The target is a PPPDE domain-containing protein from Leotiomycetes, possibly a single domain of it.

Target sequence: MSREILLVVYHQSLNTPAHWTMFIPNSDGDVQGKKIHAVGNPFQGYQLEIAEYDISKDGRKYEIISLGTINDNGLSQLDTKARSIPAPGVSKNPLNRFEVDNCQSWLKRYVDLLVKDGVMAQPARDALDNAPRI

Starting binder sequence: PTNQEALIAWLKKFGFDLKFKSHEVVKSKDGYEVHIYRASIKYIQDGKEETSDLEVIKHRGIYEAKKKSGKINDKLLDTVPQIFVNYLNSN

The predicted pose of the binder on its target:
């Protein structure tokens, strides 16, 4: 059995990096599922959040990008592997948006690990490389 | 502290003195709330202390800033939405 895994890109402003969230629908096409992301900001630092989520109740503008599919064995590894990737700390240059460690760089490290460990296929890494940064 | 107090304290560490003046919420035709913040910001520009009045509009998670008065440069004005997103959007 496999499940499509999504990147949700929340646009914020012209000069502000978009917020990236990995979303795992409860079943393909479901608006209810699980989100995995680094939440916070460069002024206060970030924390890993793994939580139930209903995307239909979000009022923000977003776009969805497929990260491919994961089988049941891979799905069971997502939380543990996310916890192994340190969330970004407080930035030394919080107003320099493109030089700070943030939710996007955290998700790239997470997906890199998932690809390295055979949980996700290489196209997931390519999807992040081409995703909107703003 | 409130999100506004936290934002103000944080900005002072970087040489900005932000003062909120008003916050309005209206409902757009699309059914989503529009938040309108009015604030002043004091800063150093070209070796001098300057003050500018700003309006920041939030709609569907997107922040846009407009200069209403003063001489704030475009580089500094362009950072205002990120500041608001980082302190106000998650709350």
């Amino acid at each position: 059995m496999s499940r499509e895994i999504l990147l949700v890109v929340y646009h914020q402003s012209l000069n502000t990096p978009a917020h990236w969230t990995m979303f795992i629908p409860n079943s393909d096409g479901d608006v209810q599922g699980k989100k995995i992301h680094a939440v916070g900001n460069p002024f206060q630092g970030y924390q890993l959040e793994i939580a139930e989520y209903d995307i239909s109740k979000d009022g923000r503008k977003y776009e969805i990008i497929s990260l491919g599919t994961i089988n049941d064995n891979g799905l069971s590894q997502l939380d543990t592997k996310a916890r192994s990737i340190p969330a970004p700390g407080v930035s030394k240059n919080p107003l320099n948006r493109f030089e700070v460690d943030n939710c996007q760089s955290w998700l790239k490290r997470y997906v890199d690990l998932l690809v390295k460990d055979g949980v996700m296929a290489q196209p997931a890494r390519d999807a992040l490389d081409n995703a909107p940064r703003i | 502290p409130t999100n506004q107090e936290a934002l103000i304290a944080w900005l002072k560490k970087f040489g900005f003195d932000l003062k909120f003046k008003s916050h309005e919420v209206v409902k757009s035709k699309d059914g989503y709330e529009v938040h309108i913040y009015r604030a002043s910001i004091k800063y150093i520009q070209d070796g001098k202390e300057e003050t500018s009045d700003l309006e920041v509009i939030k709609h569907r998670g997107i922040y846009e800033a407009k200069k209403k008065s003063g001489k704030i440069n475009d580089k500094l004005l362009d950072t205002v939405p990120q500041i608001f997103v980082n302190y106000l959007n998650s709350n």

All structures and effects on binding described here are computed predictions, not measurements.

Problem. The starting binder is the first template, the design to beat. Its strand residue Tyr32 rests on target Gly59, while Tyr63, on another strand, grazes target Gln12 and Ser13. What do the mutations Tyr32Asn and Tyr63Phe do?

Solution. They are predicted to be strongly deleterious, and no reliable complex is modelled. Asparagine suits strands poorly and may weaken the binder's sheet, but neither mutation is tested alone.

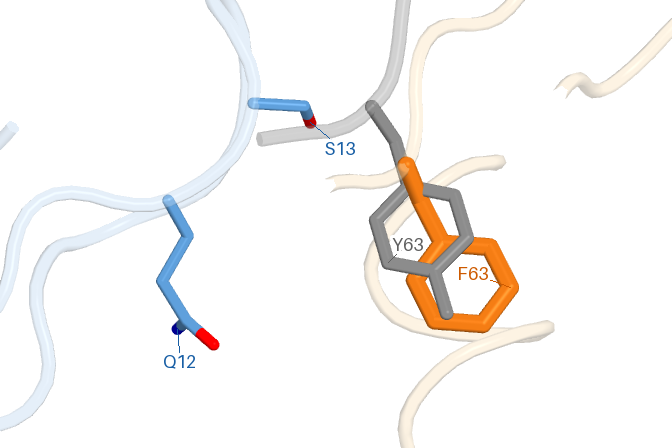
Tyr63Phe near target Gln12 and Ser13, with the old side chain gray, the new one orange and target residues blue. Each close-up shows one of several predicted models, with close polar atoms joined by dashes; the description keeps to bonds found in a majority of the models.

Problem. Binder Phe14, in helix 1, has no stable target contact, and Tyr87, in helix 2, lies against target Phe43. How does Phe14Met with Tyr87Arg fare?

Solution. The mutant greatly underperforms in silico and cannot be placed with confidence. A charge beside the nonpolar target Phe43 is one plausible cause.

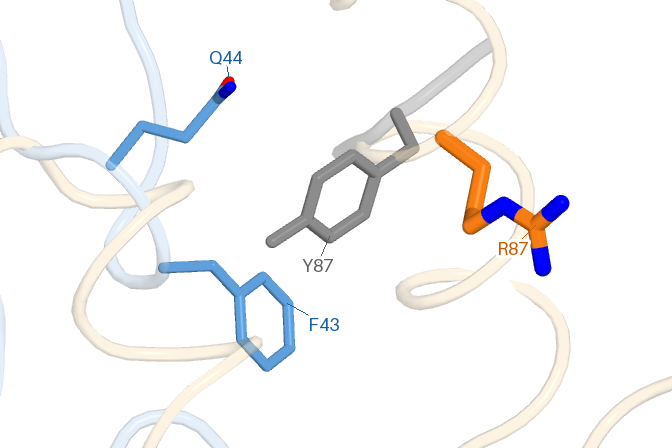
Tyr87Arg, overlaid on the earlier pose, with target Phe43 and Gln44.

Problem. The binder's loop residue Arg60 hydrogen-bonds to the backbone of target Gly59 and Lys61, and its strand residue Ile62 touches target Gln12 and Lys61. What follows from Arg60Lys and Ile62Phe?

Solution. The pair is predicted to be highly deleterious, leaving the binding mode uncertain. Charge and hydrophobicity are preserved, so shape may matter: perhaps the ring is too bulky.

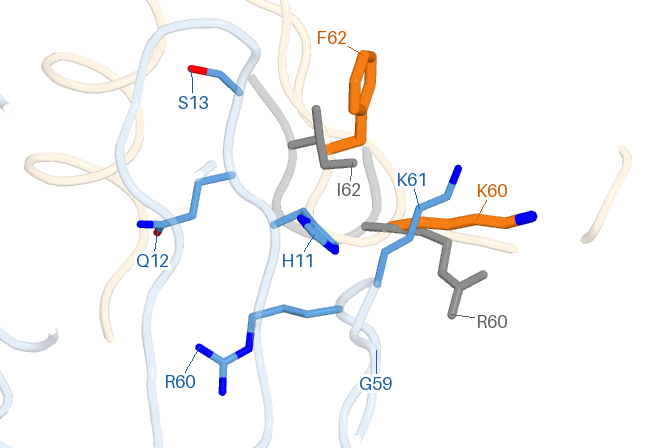
Ile62Phe and Arg60Lys, overlaid on the earlier pose, with target Gln12, Gly59 and Lys61.

Problem. In binder helix 2, Pro81 grazes target Ser13, while Gln82 touches target Arg97 and hydrogen-bonds to the backbone of target Pro94. What is the effect of Pro81Tyr and Gln82Tyr?

Solution. This mutant far outperforms the template in silico and replaces it. Tyr81 meets target Ser13 and Asn15. Tyr82 keeps the hydrogen bond and contacts target Thr16, Phe43, Leu95 and Arg97. Binder Phe14 now reaches target Phe43 and Leu95, and binder Asp78 forms a salt bridge with target Arg97. The rings probably fill space at the interface, and removing proline may also steady the helix.

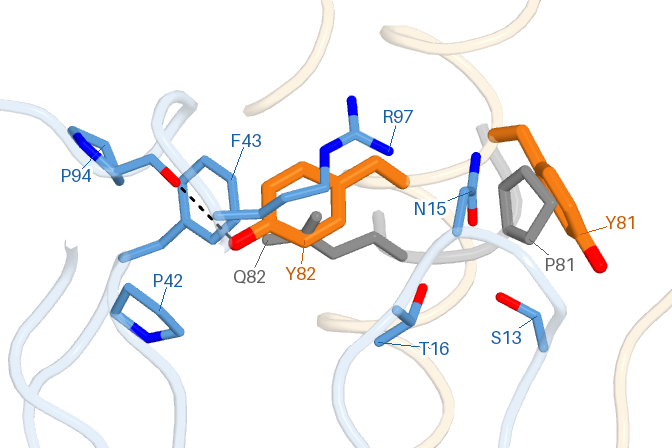
Gln82Tyr and Pro81Tyr among target Ser13, Asn15, Thr16, Phe43, Pro94 and Arg97.

Problem. Binder Phe14 now lies on target Phe43 and Leu95, and binder Tyr81 on target Ser13 and Asn15. How do Phe14Pro and Tyr81Arg compare?

Solution. They underperform severely in silico, with no dependable pose. Proline likely distorts helix 1 while removing a ring from the hydrophobic patch, though its effect is not isolated.

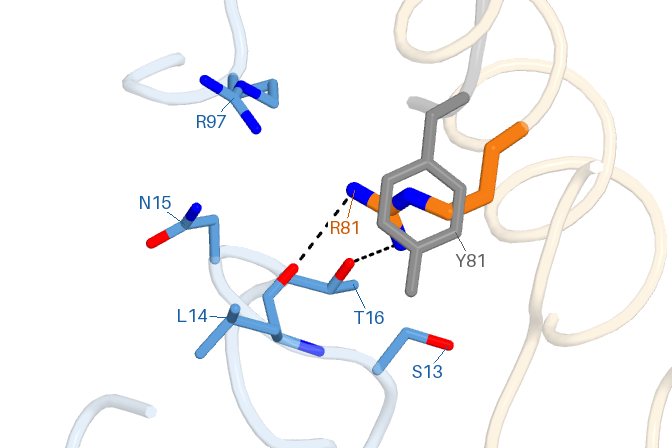
Tyr81Arg near target Ser13, Asn15, Thr16 and Arg97.

Problem. Binder Arg60 contacts target Gly59, Arg60 and Lys61, while its loop neighbor Gly61 brushes target His11, Gln12 and Arg60. What about Arg60Trp and Gly61Gln?

Solution. The mutations are predicted to be deleterious. Trp60 lies against target Lys57, Asp58 and Gly59, and Gln61 against target Asp58 and Arg60. The added bulk seems to displace the adjoining strand, as binder Tyr63 loses its backbone hydrogen bond to target Gln12.

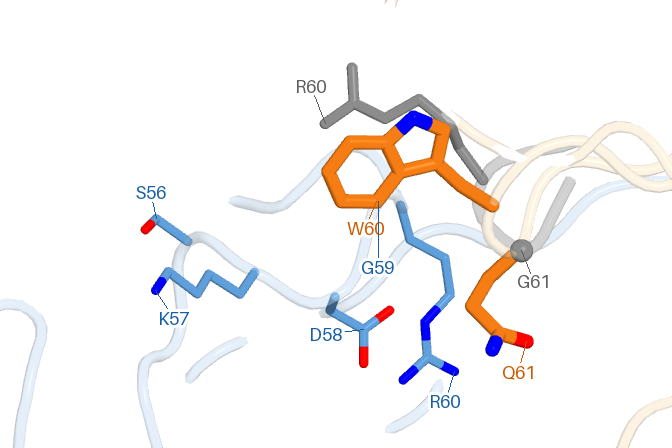
Arg60Trp and Gly61Gln by target Lys57 through Arg60, with the old binder overlaid on the new pose.

Problem. Binder Tyr63 pairs backbone to backbone with target Gln12. In helix 2, Asp78 hydrogen-bonds to target Asn15 and forms a salt bridge with target Arg97. What do Tyr63Arg and Asp78Glu bring?

Solution. The mutant underperforms in silico. Arg63 only skims target Gln12 and Ser13, and Glu78 keeps a bond to target Asn15 but loses the salt bridge. The extra methylene may misplace the charge, and the lost backbone pairing could matter too.

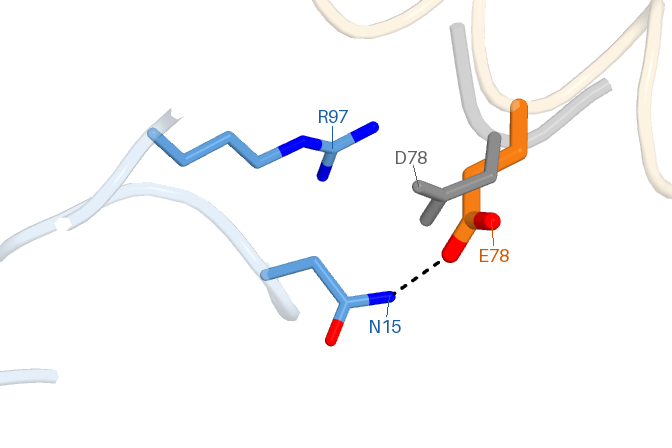
Asp78Glu with target Asn15 and Arg97.

Problem. Binder Tyr63 makes that same backbone bond to target Gln12, and Ser90, in the binder's tail, hydrogen-bonds to target Gly40 and Asn41. How do Tyr63Val and Ser90Asn fare?

Solution. They are predicted to be beneficial, and both enter the template. Val63 retains the backbone bond, Asn90 bonds to target Asn41, and binder Asn91 gains contacts with target His19 and Gly40. Valine's preference for strands, a better seated tail, or both could explain the gain.

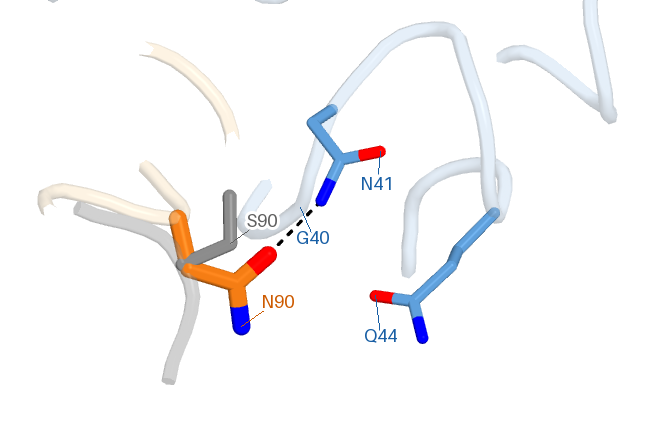
Ser90Asn beside target Gly40, Asn41 and Gln44.

Problem. Binder Tyr32 rests on target Gly59, and binder Asp78 bonds to target Asn15 and Arg97. What happens with Tyr32Arg and Asp78Leu?

Solution. The predicted effect is strongly deleterious, and no trustworthy complex emerges. Leucine's side chain can make neither of aspartate's polar bonds, and arginine may be unwelcome near the target's basic Arg60 and Lys61.

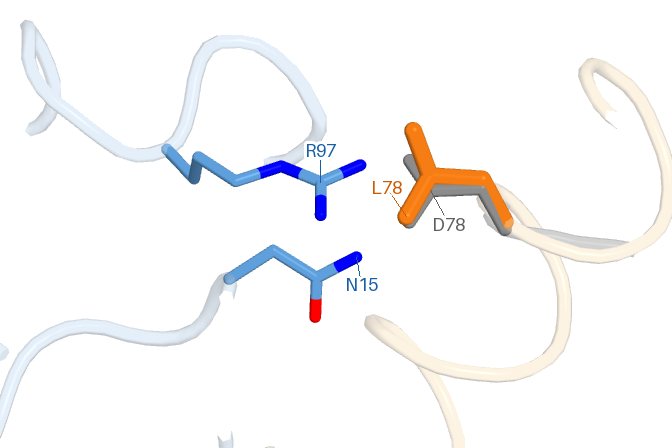
Asp78Leu, overlaid on the earlier pose, with target Asn15 and Arg97.

Problem. Binder Arg60 engages target Gly59 through Lys61, and binder Ile62 touches target His11, Gln12 and Lys61. What results from Arg60Ser and Ile62Glu?

Solution. The pair is predicted to be neutral, so the template stays. Both new residues make only glancing contact, but binder Gly61 and Val63 form backbone hydrogen bonds with target Gly59 and Ser13, respectively. These may offset the losses.

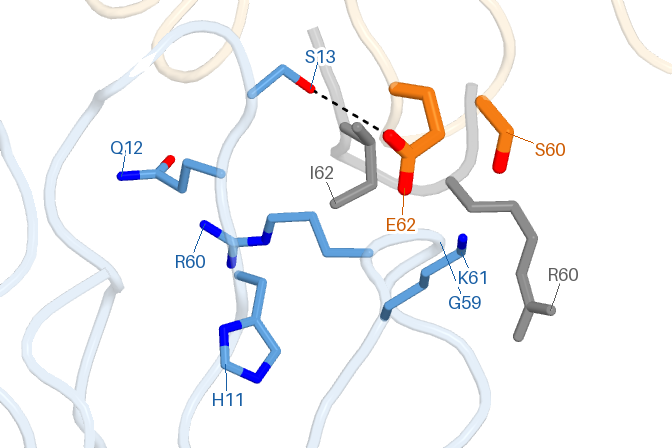
Arg60Ser and Ile62Glu near target His11 through Ser13 and Gly59 through Lys61.

Problem. Trp10, in binder helix 1, covers target Asn41, Phe43 and Gln44, while Asn89, in helix 2, hydrogen-bonds to target Gln12. How does Trp10Phe with Asn89Leu compare?

Solution. It underperforms the template in silico. Phe10 meets target Phe43 and Pro94, both of which binder Phe14 loses, and Leu89 touches target Gln12 without a hydrogen bond. The two binder rings may compete for one patch, or leucine may suit its polar neighbor poorly.

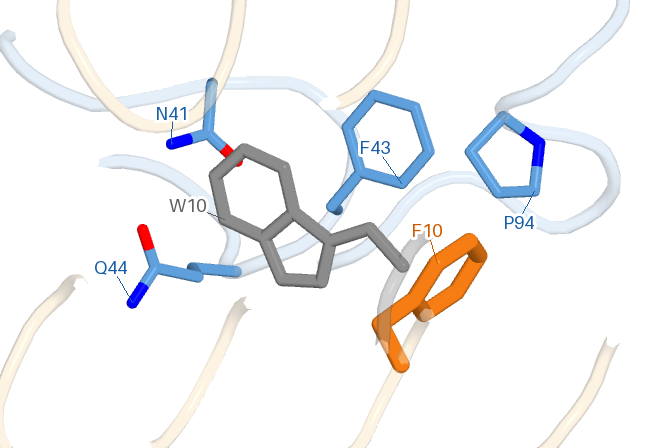
Trp10Phe with target Asn41, Phe43, Gln44 and Pro94.

Problem. With binder Trp10 still on target Asn41, Phe43 and Gln44, and binder Asn89 bonded to target Gln12, what do Trp10Val and Asn89His do?

Solution. This mutant matches the template in silico and is not kept. Val10 touches target Phe43, His89 has no lasting contact, and binder Tyr87 reaches target Gln44. Apparently neither the large ring nor that hydrogen bond is essential.

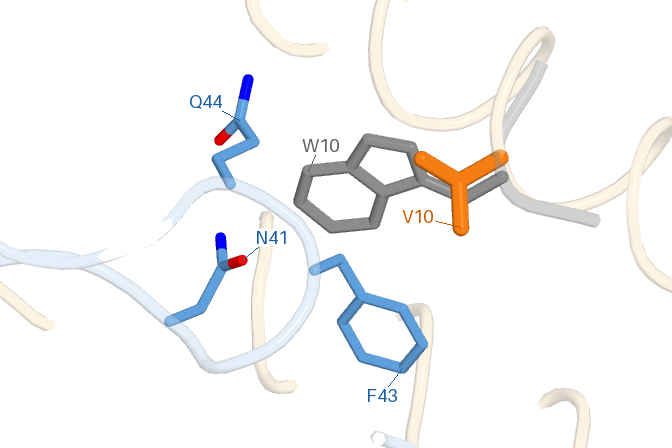
Trp10Val with target Asn41, Phe43 and Gln44.

Problem. In the template, Trp10 lies over target Asn41, Phe43 and Gln44, while Tyr87 has no persistent target contact. What about Trp10Ile and Tyr87Ile?

Solution. The mutant outperforms in silico and becomes the template. Ile10 contacts target Phe43 and Gln44, and Ile87 also meets that glutamine. Compact hydrophobic side chains may fit this surface better than large rings, although the two contributions cannot be separated.

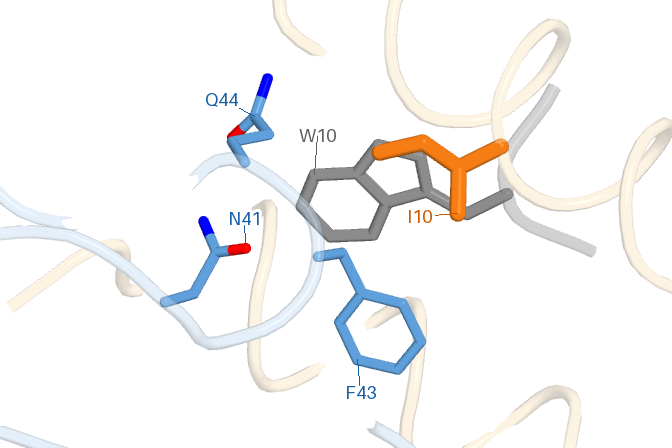
Trp10Ile with target Asn41, Phe43 and Gln44.

Problem. Binder Arg60 hydrogen-bonds to the backbone of target Gly59, and binder Gly61 skims target Gln12, Ser13 and Arg60. What is the effect of Arg60Thr and Gly61Glu?

Solution. They are predicted to be neutral and are not carried forward. Thr60 bonds to the backbone of target Asp58, and Glu61 touches target Asp58 and Arg60. The loop seems to trade one set of contacts for a comparable one.

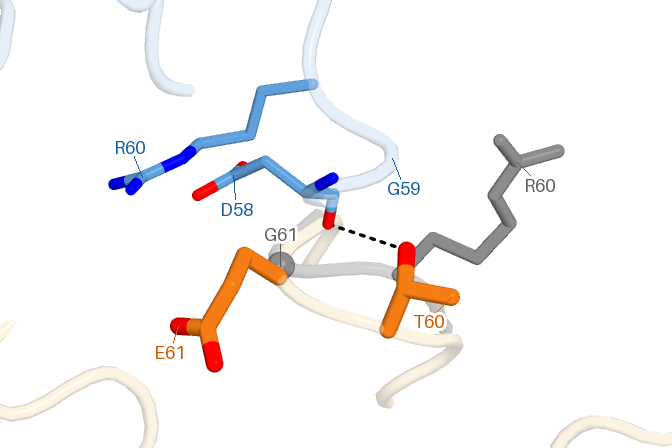
Arg60Thr and Gly61Glu by target Asp58, Gly59 and Arg60, with the old binder overlaid on the new pose.

Problem. The backbone of binder Val63 hydrogen-bonds to target Ser13, and Val85, in helix 2, sits against target Ser13 and Thr16. How do Val63Leu and Val85Leu fare?

Solution. Together they are predicted to be deleterious. Both leucines keep those contacts, and only binder Tyr81's contact with target Ser13 is lost, so the contacts explain little. Valine's shorter, branched shape may simply fit better.

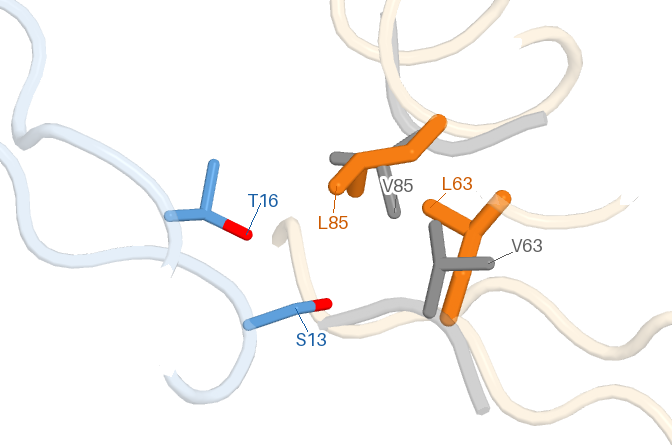
Val85Leu and Val63Leu beside target Ser13 and Thr16.

Problem. Binder Tyr81 touches target Ser13 and bonds to the backbone of target Leu14, while binder Tyr82 lies against target Phe43, Leu95 and Arg97. What follows from Tyr81Arg and Tyr82Phe?

Solution. The predicted effect is neutral, leaving the template unchanged. Phe82 keeps the ring's contacts and adds target Thr16, suggesting that the hydroxyl is dispensable. Arg81 hydrogen-bonds to target Ser13 and Thr16, a gain perhaps cancelled by repulsion from target Arg97. Its tolerance here points toward proline as the trouble in the earlier Phe14Pro mutant.

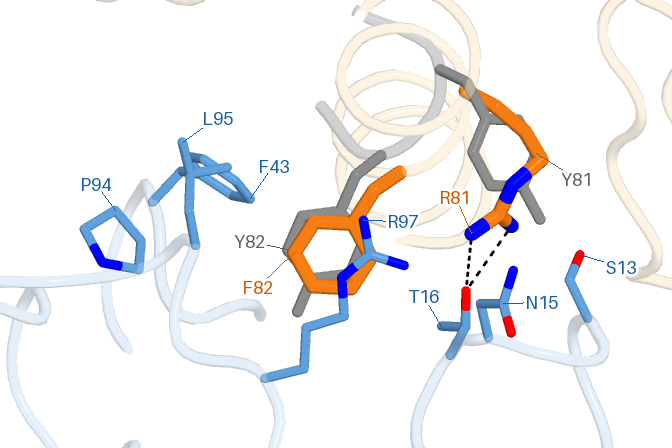
Tyr82Phe and Tyr81Arg among target Ser13, Thr16, Phe43, Leu95 and Arg97.

Problem. Asn86, in binder helix 2, contacts target Asn41 and Phe43, while binder Asn90 touches target Gly40 and hydrogen-bonds to target Asn41. What do Asn86His and Asn90Tyr bring?

Solution. The mutant underperforms in silico. His86 keeps the old contacts and adds target Pro42, while Tyr90 shifts to target Val39 and gives up the hydrogen bond. The larger rings may sit awkwardly along this target strand.

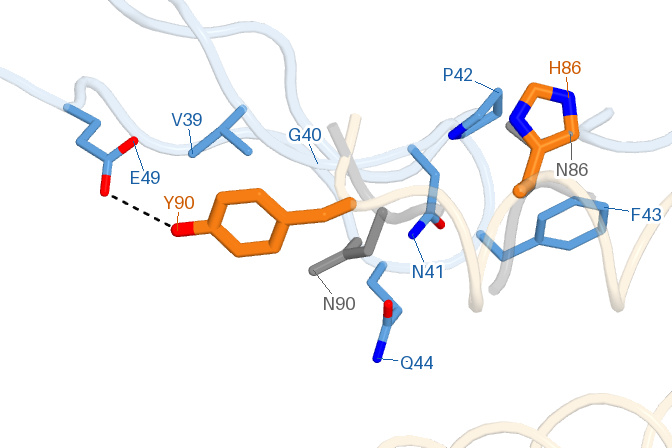
Asn90Tyr and Asn86His along target Val39 through Gln44.

Problem. Binder Arg60 bonds to the backbone of target Gly59, and binder Asn90 engages target Gly40 and Asn41. How do Arg60Glu and Asn90Leu compare?

Solution. They are predicted to be neutral, and the template stands. Glu60 bonds to target Gly59 through its own backbone, which may explain why charge reversal is tolerated. Leu90 merely brushes target Val39, so the bond to target Asn41 appears replaceable, perhaps by the new contacts of binder Tyr81 and Val85 with target Leu14.

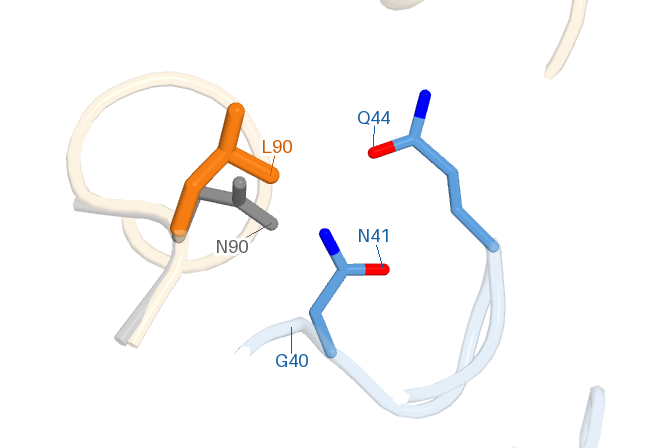
Asn90Leu near target Gly40, Asn41 and Gln44.

The best design overall carries Trp10Ile, Tyr63Val, Pro81Tyr, Gln82Tyr, Tyr87Ile and Ser90Asn. It far outperforms the starting binder in silico, and its interface is modelled with confidence.

Final binder sequence: PTNQEALIAILKKFGFDLKFKSHEVVKSKDGYEVHIYRASIKYIQDGKEETSDLEVIKHRGIVEAKKKSGKINDKLLDTVYYIFVNILNNN

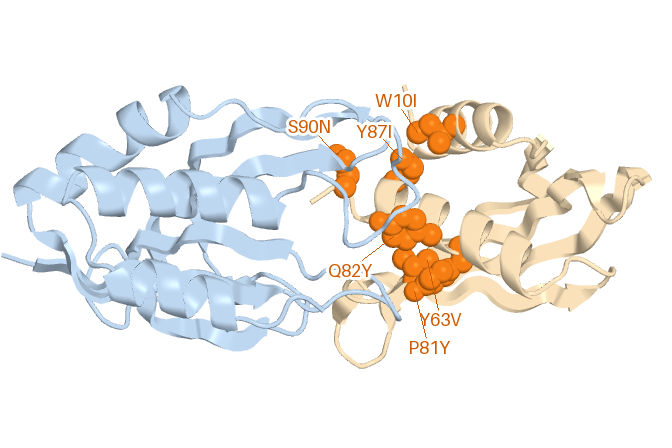
The final complex, with the target pale blue, the binder pale orange and side chains that differ from the start as orange spheres.

The predictions favor a binder that covers target Phe43, Pro94 and Leu95 with nonpolar side chains: an aromatic ring at position 82, either tyrosine or phenylalanine, supported by Phe14 and Ile83. Compact isoleucines at binder positions 10 and 87 extend this surface to target Gln44.

Around that core, they favor binder Asp78 opposite target Arg97, and tyrosine at 81, with arginine tolerated, against the target loop from Gln12 to Thr16. Binder valines at 63 and 85 line the same loop, and asparagines at 86 and 90 suit target Asn41. Binder position 60 is more permissive, accepting small polar or acidic residues.

Because the mutations came in pairs, what to avoid is an inference. The predictions disfavor binders with proline in helix 1, arginine at 87, bulky rings at 60, 62, 86 or 90, leucine in place of both valines, or a replacement for Tyr32 or Asp78.